A proline, set in a loop just ahead of an arginine-bearing helix, is the most distinctive residue of this site on a DNA-binding helix-turn-helix protein from Bifidobacteriaceae. The binder is a nanobody, numbered sequentially along its chain rather than by an antibody scheme. Every structure and outcome described here comes from computation, and none from experiment.

Target sequence: MSQIGHADIDENKIERNMFHMELIVPTSSQLGLALKNVLAKANITQDMLATKAGIPRNTLNRKINGGVFRFDELTRISKVCKTPLSKILEQAEKQAALAGKEKSQPC

Starting nanobody: EVQLVESGGGLVQAGGSLRLSCAASGSIFSTSDVGWYRQAPGKQRVVVASIDPDGDTDYSNSVKGRFTISRDNAKNTVYLQMNSLKPEDTAVYYCWLDDGPGDEYWGQGTQVTVSS

Predicted structure:
Amino acid sequence: MSQIGHADIDENKIERNMFHMELIVPTSSQLGLALKNVLAKANITQDMLATKAGIPRNTLNRKINGGVFRFDELTRISKVCKTPLSKILEQAEKQAALAGKEKSQPC
Amino acid sequence: EVQLVESGGGLVQAGGSLRLSCAASGSIFSTSDVGWYRQAPGKQRVVVASIDPDGDTDYSNSVKGRFTISRDNAKNTVYLQMNSLKPEDTAVYYCWLDDGPGDEYWGQGTQVTVSS
């Protein structure tokens, strides 16, 4: 009964019903929100992060507010915050999931 | 692919001034954050000053009021005016460019030595 490989009509619905999940791809802004949450939980200010990660404060502020991080910057932030990069990305996916629920509301 | 070439370093007496320049190759300068780091002997490389494409600046506390960063997008050049120099400012100064989504780029460094 399955029609694998040619975009089954109910594949998204089946995945939701079986795993309760869709593929969620965070934006740069949602990663920035996740980082703010990680900083707050670690009791680290953006200024402290900038100093310890070696990123100018104005550059960090722009990137955390919707800019683009390089991978090496994310690894340095992970080390400063003592938070695995996988957990940071998981938080970003949670932000994306929340935005998807609000987007389903009619205007 | 971006090359950064620093100039203007040298030996100066305490209280003196130097102006560093850094010329960037390529087309991404005007949309990049640019700035200066320094590394004193035995120390980690640290931020000195930065300026974004909109002209917003940041300075380390140790250089505020003495150093001024500026950029000339037509010349693809960033400058660091260093006044009231102290022996503690002795370091190799590195030009830095961050193109955002791509990479960061570094110059080879220029020595600044401040004698007392």

The proline, target P56, lies against binder V47, S50 and W96, while binder Y37 hydrogen-bonds to the backbone of target G54. In CDR2, binder D56 and D58 engage target N58 and R57. Binder D33 in CDR1 meets target T59 and R62, and in CDR3, D98 pairs with target K63 and R70, and E104 with R70. Each variant is compared with the reference, the best design so far, and all swaps are in the binder.

## Variant 1: positions 102 and 104

G102D/E104L is predicted to be very harmful. Binder E104 lay against target R70 in a salt bridge, and G102 grazed the same arginine; the variant cannot be placed reliably. Leucine cannot pair with a charge, a plausible cause, though the swap at 102 may contribute.

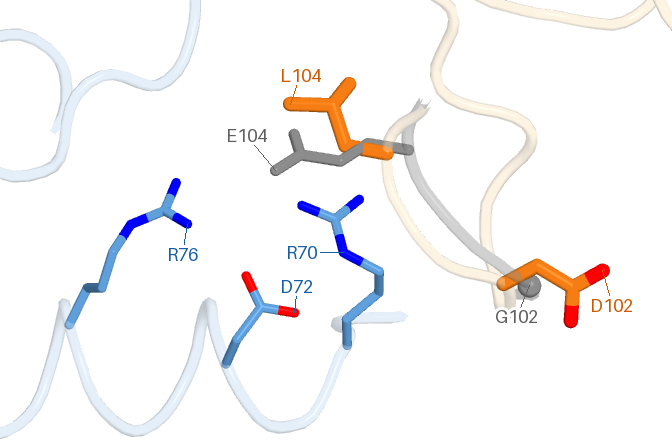
G102D/E104L laid onto the reference pose near target R70, D72 and R76, with old side chains gray, new ones orange and target residues blue. Dashes in these pictures mark polar contacts in a single prediction; some don't hold up in repeat predictions, and the text doesn't count them.

## Variant 2: positions 99 and 101

D99E/P101S is predicted to be helpful and becomes the reference. Binder residue 99 makes no lasting contact in either form, and S101 rests against target V68 as the proline did. These contacts leave the gain unexplained.

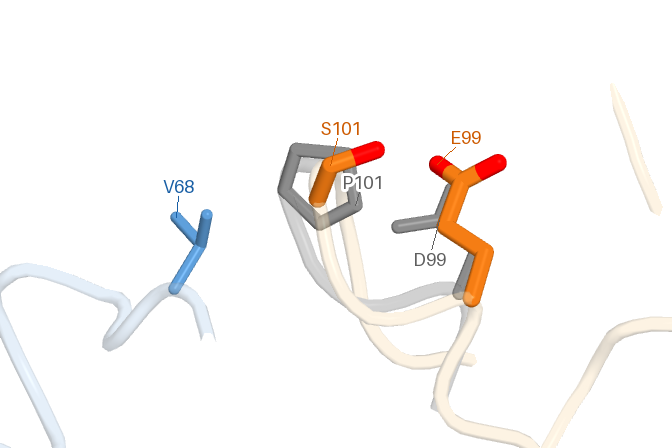
D99E/P101S beside target V68.

## Variant 3: positions 103 and 104

For D103S/E104L, the prediction is severe harm. Binder D103 only brushed target R70, whereas E104 paired with it, and no dependable pose remains. E104L has now accompanied this result with different partners, which points to the lost salt bridge without isolating it.

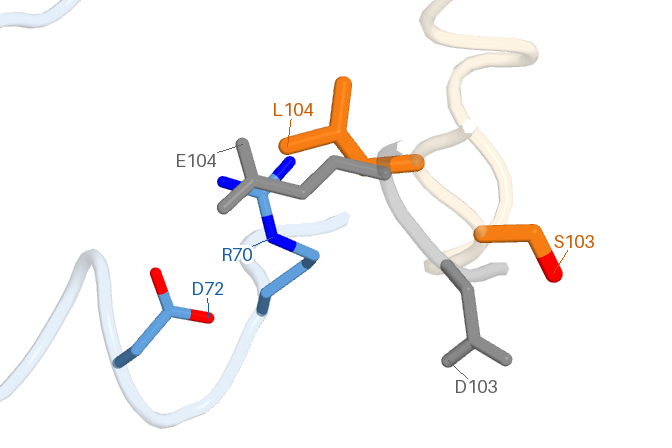
D103S/E104L near target R70 and D72.

## Variant 4: positions 33 and 100

D33Y/G100L is also predicted to be very harmful. Binder D33 hydrogen-bonded to target T59, and G100 skimmed target K63 and V68; the variant's placement is uncertain. A tyrosine may not fit where the short aspartate reached T59, although either swap could be responsible.

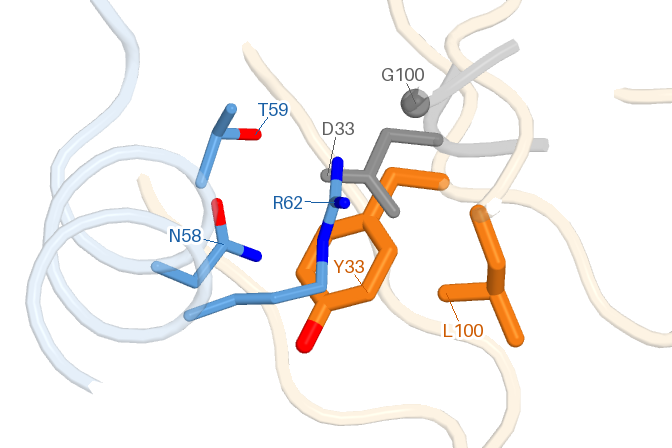
D33Y/G100L with target N58, T59 and R62.

## Variant 5: positions 52 and 102

D52F/G102A is predicted to do great harm. Binder D52 lightly touched target N58 and R62, and the phenylalanine presses against both and T59. A102 remains peripheral. Binder V47 gains target I55, but D56 loses its backbone hydrogen bond to target N58 and W96 leaves target T59. The ring appears to displace its neighbours' contacts.

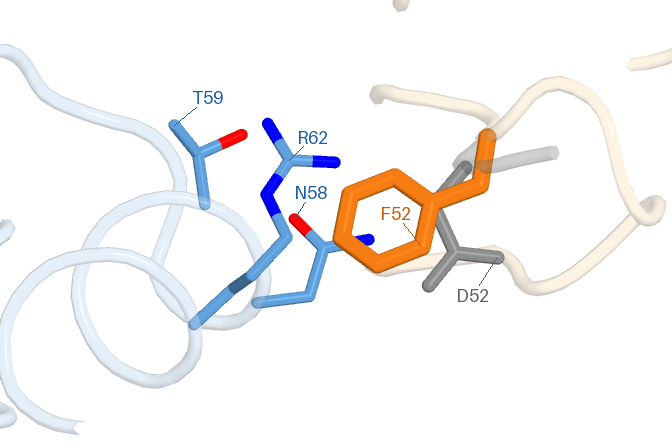
D52F against target N58, T59 and R62.

## Variant 6: positions 50 and 54

S50N/D54E is predicted to be harmful. Binder N50 still lies against target P56 but lacks the serine's hydrogen bond to target N58, and binder D58 loses its bond to the target R57 backbone. Binder residue 54 stays out of contact, so crowding by the larger asparagine is the likelier explanation.

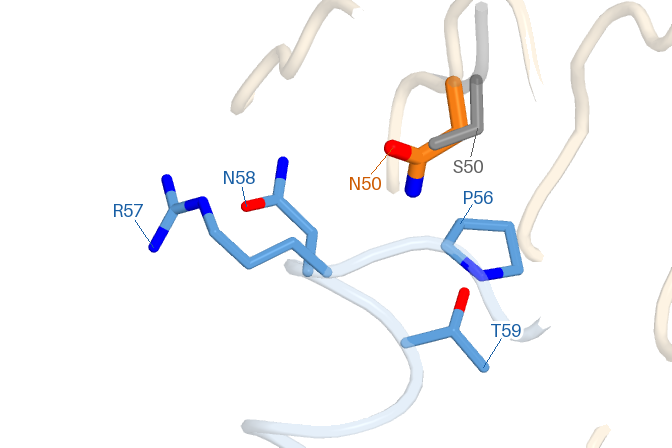
S50N beside target P56, R57, N58 and T59.

## Variant 7: positions 100 and 101

G100I/S101Y is predicted to be harmless, with no clear gain, so the reference stands. Binder I100 only grazes target V68, and Y101 rests on that valine as the serine did. This edge of CDR3 seems to have room for bulk.

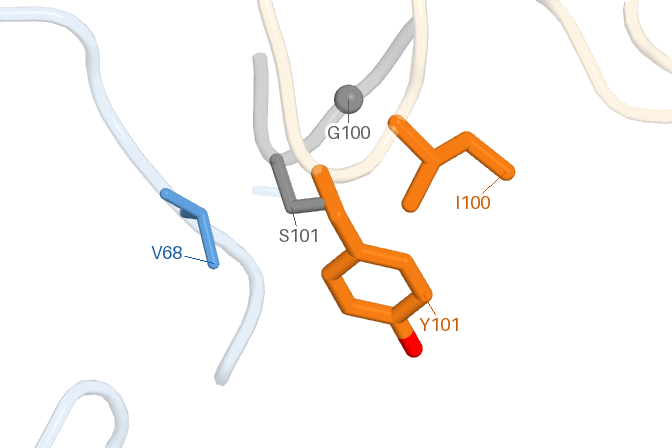
G100I/S101Y beside target V68.

## Variant 8: positions 98 and 103

Substantial harm is predicted for D98A/D103S. Binder D98 bridged target K63 and R70, and alanine reaches neither. S103 brushes R70 as before, while binder E104 now sits near the like-charged target E73. The missing salt bridges probably dominate, even though D98 itself lay close to E73.

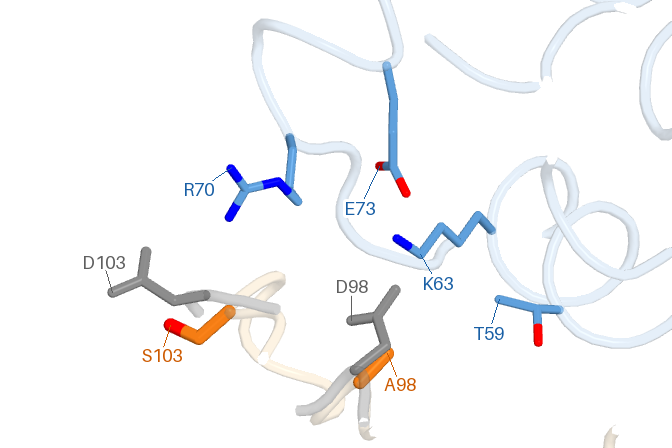
D98A/D103S with target T59, K63, R70 and E73.

## Variant 9: positions 52 and 101

D52Y/S101D is predicted to be strongly harmful. Unlike the aspartate, binder Y52 lies against target P56 and N58 and hydrogen-bonds to the backbone of R57 and N58. However, binder S50, D56 and D58 lose their own bonds to that segment, and D101 keeps only a faint contact with target V68. As with phenylalanine, the ring's new contacts seem to cost more than they bring.

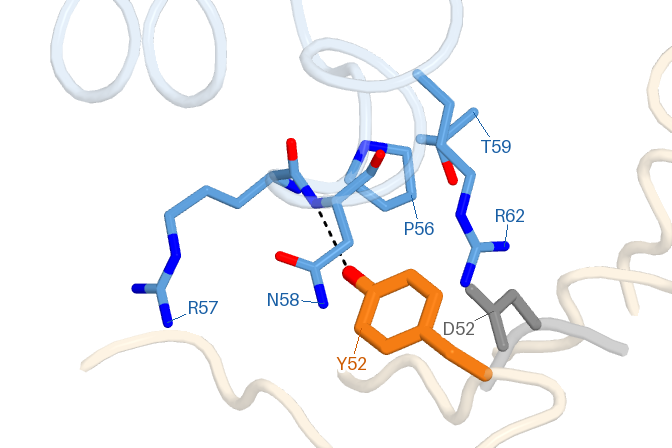
D52Y with target P56, R57, N58, T59 and R62.

## Variant 10: positions 54 and 58

D54Y/D58L is predicted to be very harmful. Binder D54 had no regular contact, but D58 held target R57 through a salt bridge and a bond to its backbone. The variant has no reliable pose, plausibly because a leucine side chain can supply neither interaction.

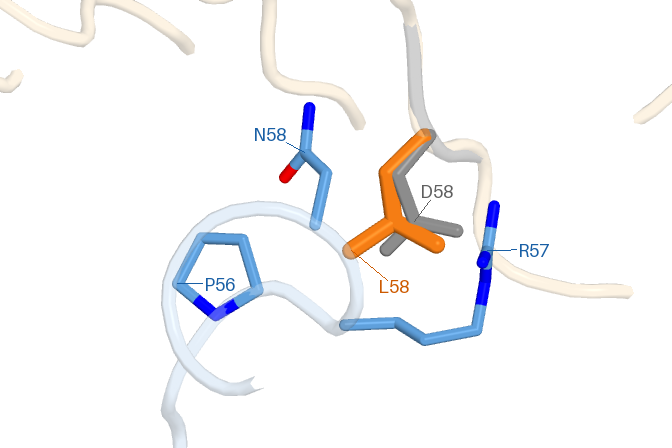
D58L laid onto the reference pose beside target P56, R57 and N58.

## Variant 11: positions 54 and 56

The prediction for D54S/D56E is harmless but no better, and it is not kept. Binder residue 54 remains clear of the target. Binder E56 preserves the hydrogen bond to target N58, as expected for a bond made through the binder's backbone.

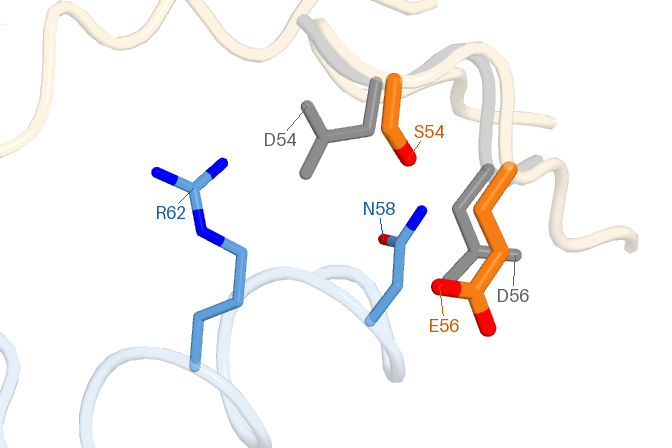
D54S/D56E near target N58 and R62.

## Variant 12: positions 52 and 96

D52E/W96F is predicted to be severely harmful. Binder W96 covered target P56 and T59, and D52 skimmed target N58 and R62; the variant cannot be positioned with confidence. A smaller ring may cover the proline poorly, or the longer glutamate may crowd N58.

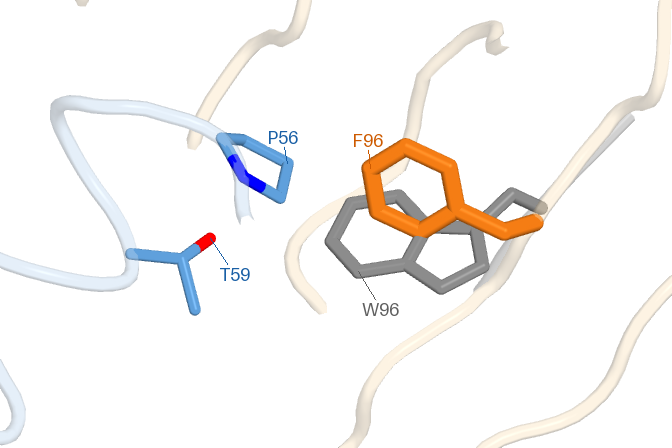
W96F beside target P56 and T59.

## Variant 13: positions 100 and 104

G100L/E104D is predicted to be harmless, leaving the reference unchanged. Binder L100 brushes target T59 and R62 as well as K63 and V68. Binder D104 retains the salt bridge to target R70 and no longer approaches target D72. Either acid apparently serves at 104, and the tolerance of G100L here shifts suspicion in variant 4 toward D33Y.

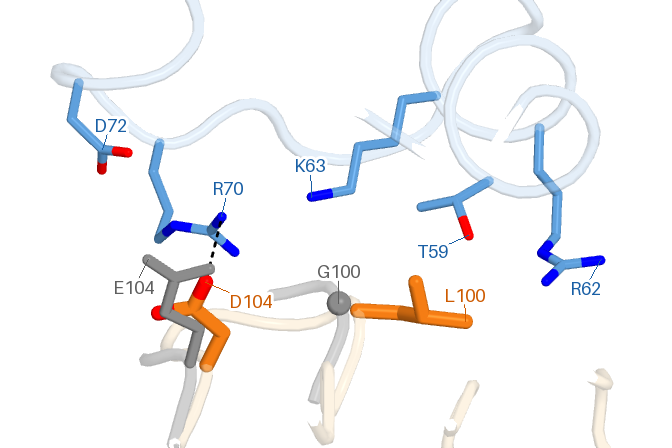
G100L/E104D with target T59, R62, K63, R70 and D72.

## Variant 14: positions 28 and 100

I28T/G100F is predicted to be helpful and is carried forward. Binder residue 28 stays off the target, and F100 only grazes target R62 and V68. Elsewhere, binder V47 gains target I55, and D98 adds a salt bridge to target R62. A small resettling of the interface may explain the benefit, but neither swap can be credited alone.

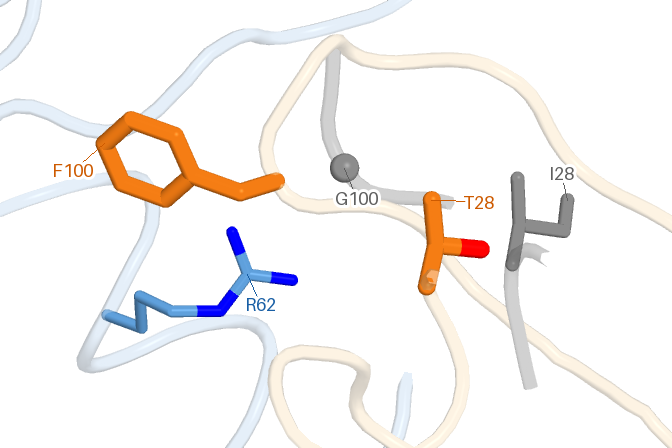
I28T/G100F with target R62.

## Variant 15: positions 50 and 58

Major harm is predicted for S50L/D58M. Binder S50 touched target P56 and bonded to N58, while D58 gripped target R57; no trustworthy pose survives. The swaps add bulk beside the proline and remove polar partners for the start of the helix, and either could account for the loss.

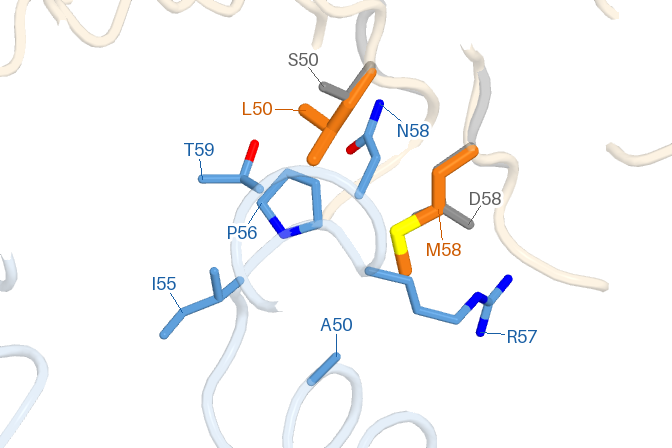
S50L/D58M laid onto the reference pose near target A50, I55, P56, R57, N58 and T59.

## Variant 16: positions 33 and 58

D33S/D58S is predicted to be very harmful. Binder D33 engaged target T59 and R62, D58 engaged target R57, and the variant's pose is uncertain. Serine is polar but short and uncharged, so polarity alone seems insufficient at one or both positions.

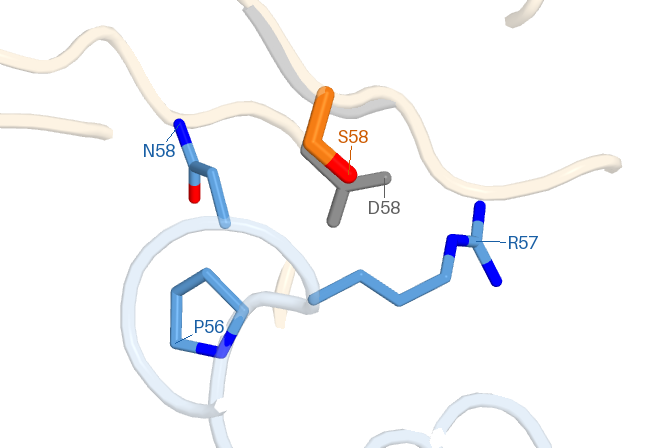
D58S laid onto the reference pose beside target P56, R57 and N58.

## Variant 17: positions 33 and 102

D33E/G102E is likewise predicted to be strongly harmful. Binder D33 bonded to target T59 and paired with R62, and G102 skimmed target V68 and R70; again the binder has no dependable placement. The charge at 33 is preserved, so side-chain length may matter there, or CDR3 may need its flexible glycine.

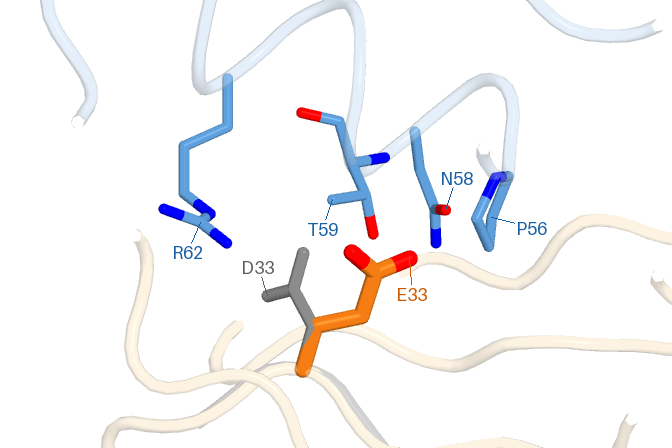
D33E laid onto the reference pose near target P56, N58, T59 and R62.

## Variant 18: positions 50 and 100

S50G/F100L is predicted to be helpful and becomes the reference. Binder G50 gives up the hydrogen bond to target N58 and only brushes P56, but binder Y37 and D58 now close against that proline. D58 also gains a bond to the target N58 backbone while losing its salt bridge to R57. Binder L100 lies firmly against target R62, which phenylalanine merely grazed. Removing the serine side chain may let the surfaces approach, though the leucine could share the credit.

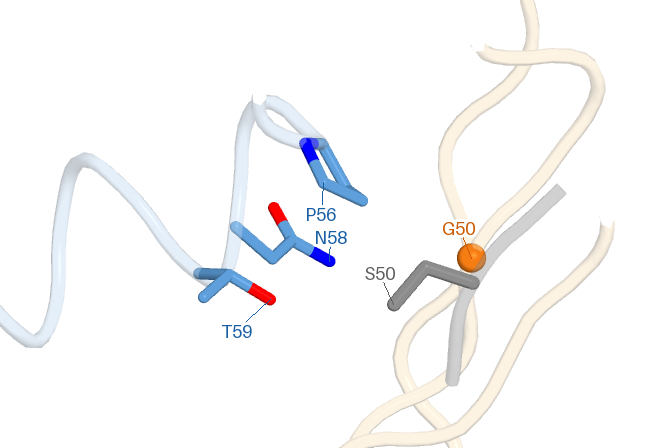
S50G beside target P56, N58 and T59.

## The resulting design

The best design combines I28T, S50G, D99E, G100L and P101S. It is predicted to be much better than the start, with a confidently modelled interface.

Final nanobody: EVQLVESGGGLVQAGGSLRLSCAASGSTFSTSDVGWYRQAPGKQRVVVAGIDPDGDTDYSNSVKGRFTISRDNAKNTVYLQMNSLKPEDTAVYYCWLDELSGDEYWGQGTQVTVSS

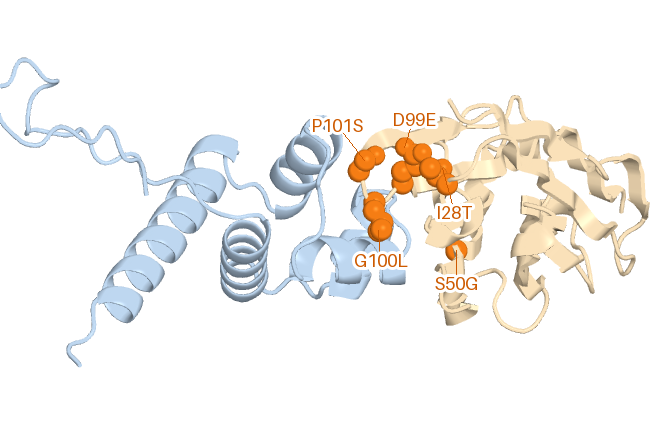
The final complex, with the target pale blue, the binder pale orange and side chains that differ from the start as orange spheres.

The predictions favor a close fit around target G54, I55 and P56, supplied by binder Y37, V47 and W96, with a very small residue at 50. They favor aspartate at binder 58, whose hydrogen bonds to the backbone of target R57 and N58 seem to matter more than its salt bridge. The target's basic residues call for acids: binder D33 for R62 and nearby T59, D98 for R62, K63 and R70, and either glutamate or aspartate at 104 for R70. Binder position 100 accepts hydrophobic bulk, with leucine resting on target R62.

Although every swap was tested in a pair, the predictions argue against removing those acids, enlarging binder residues 50 or 52, or replacing D33, W96 or G102. Above all, they disfavor new contacts that displace the existing hydrogen bonds to target R57 and N58.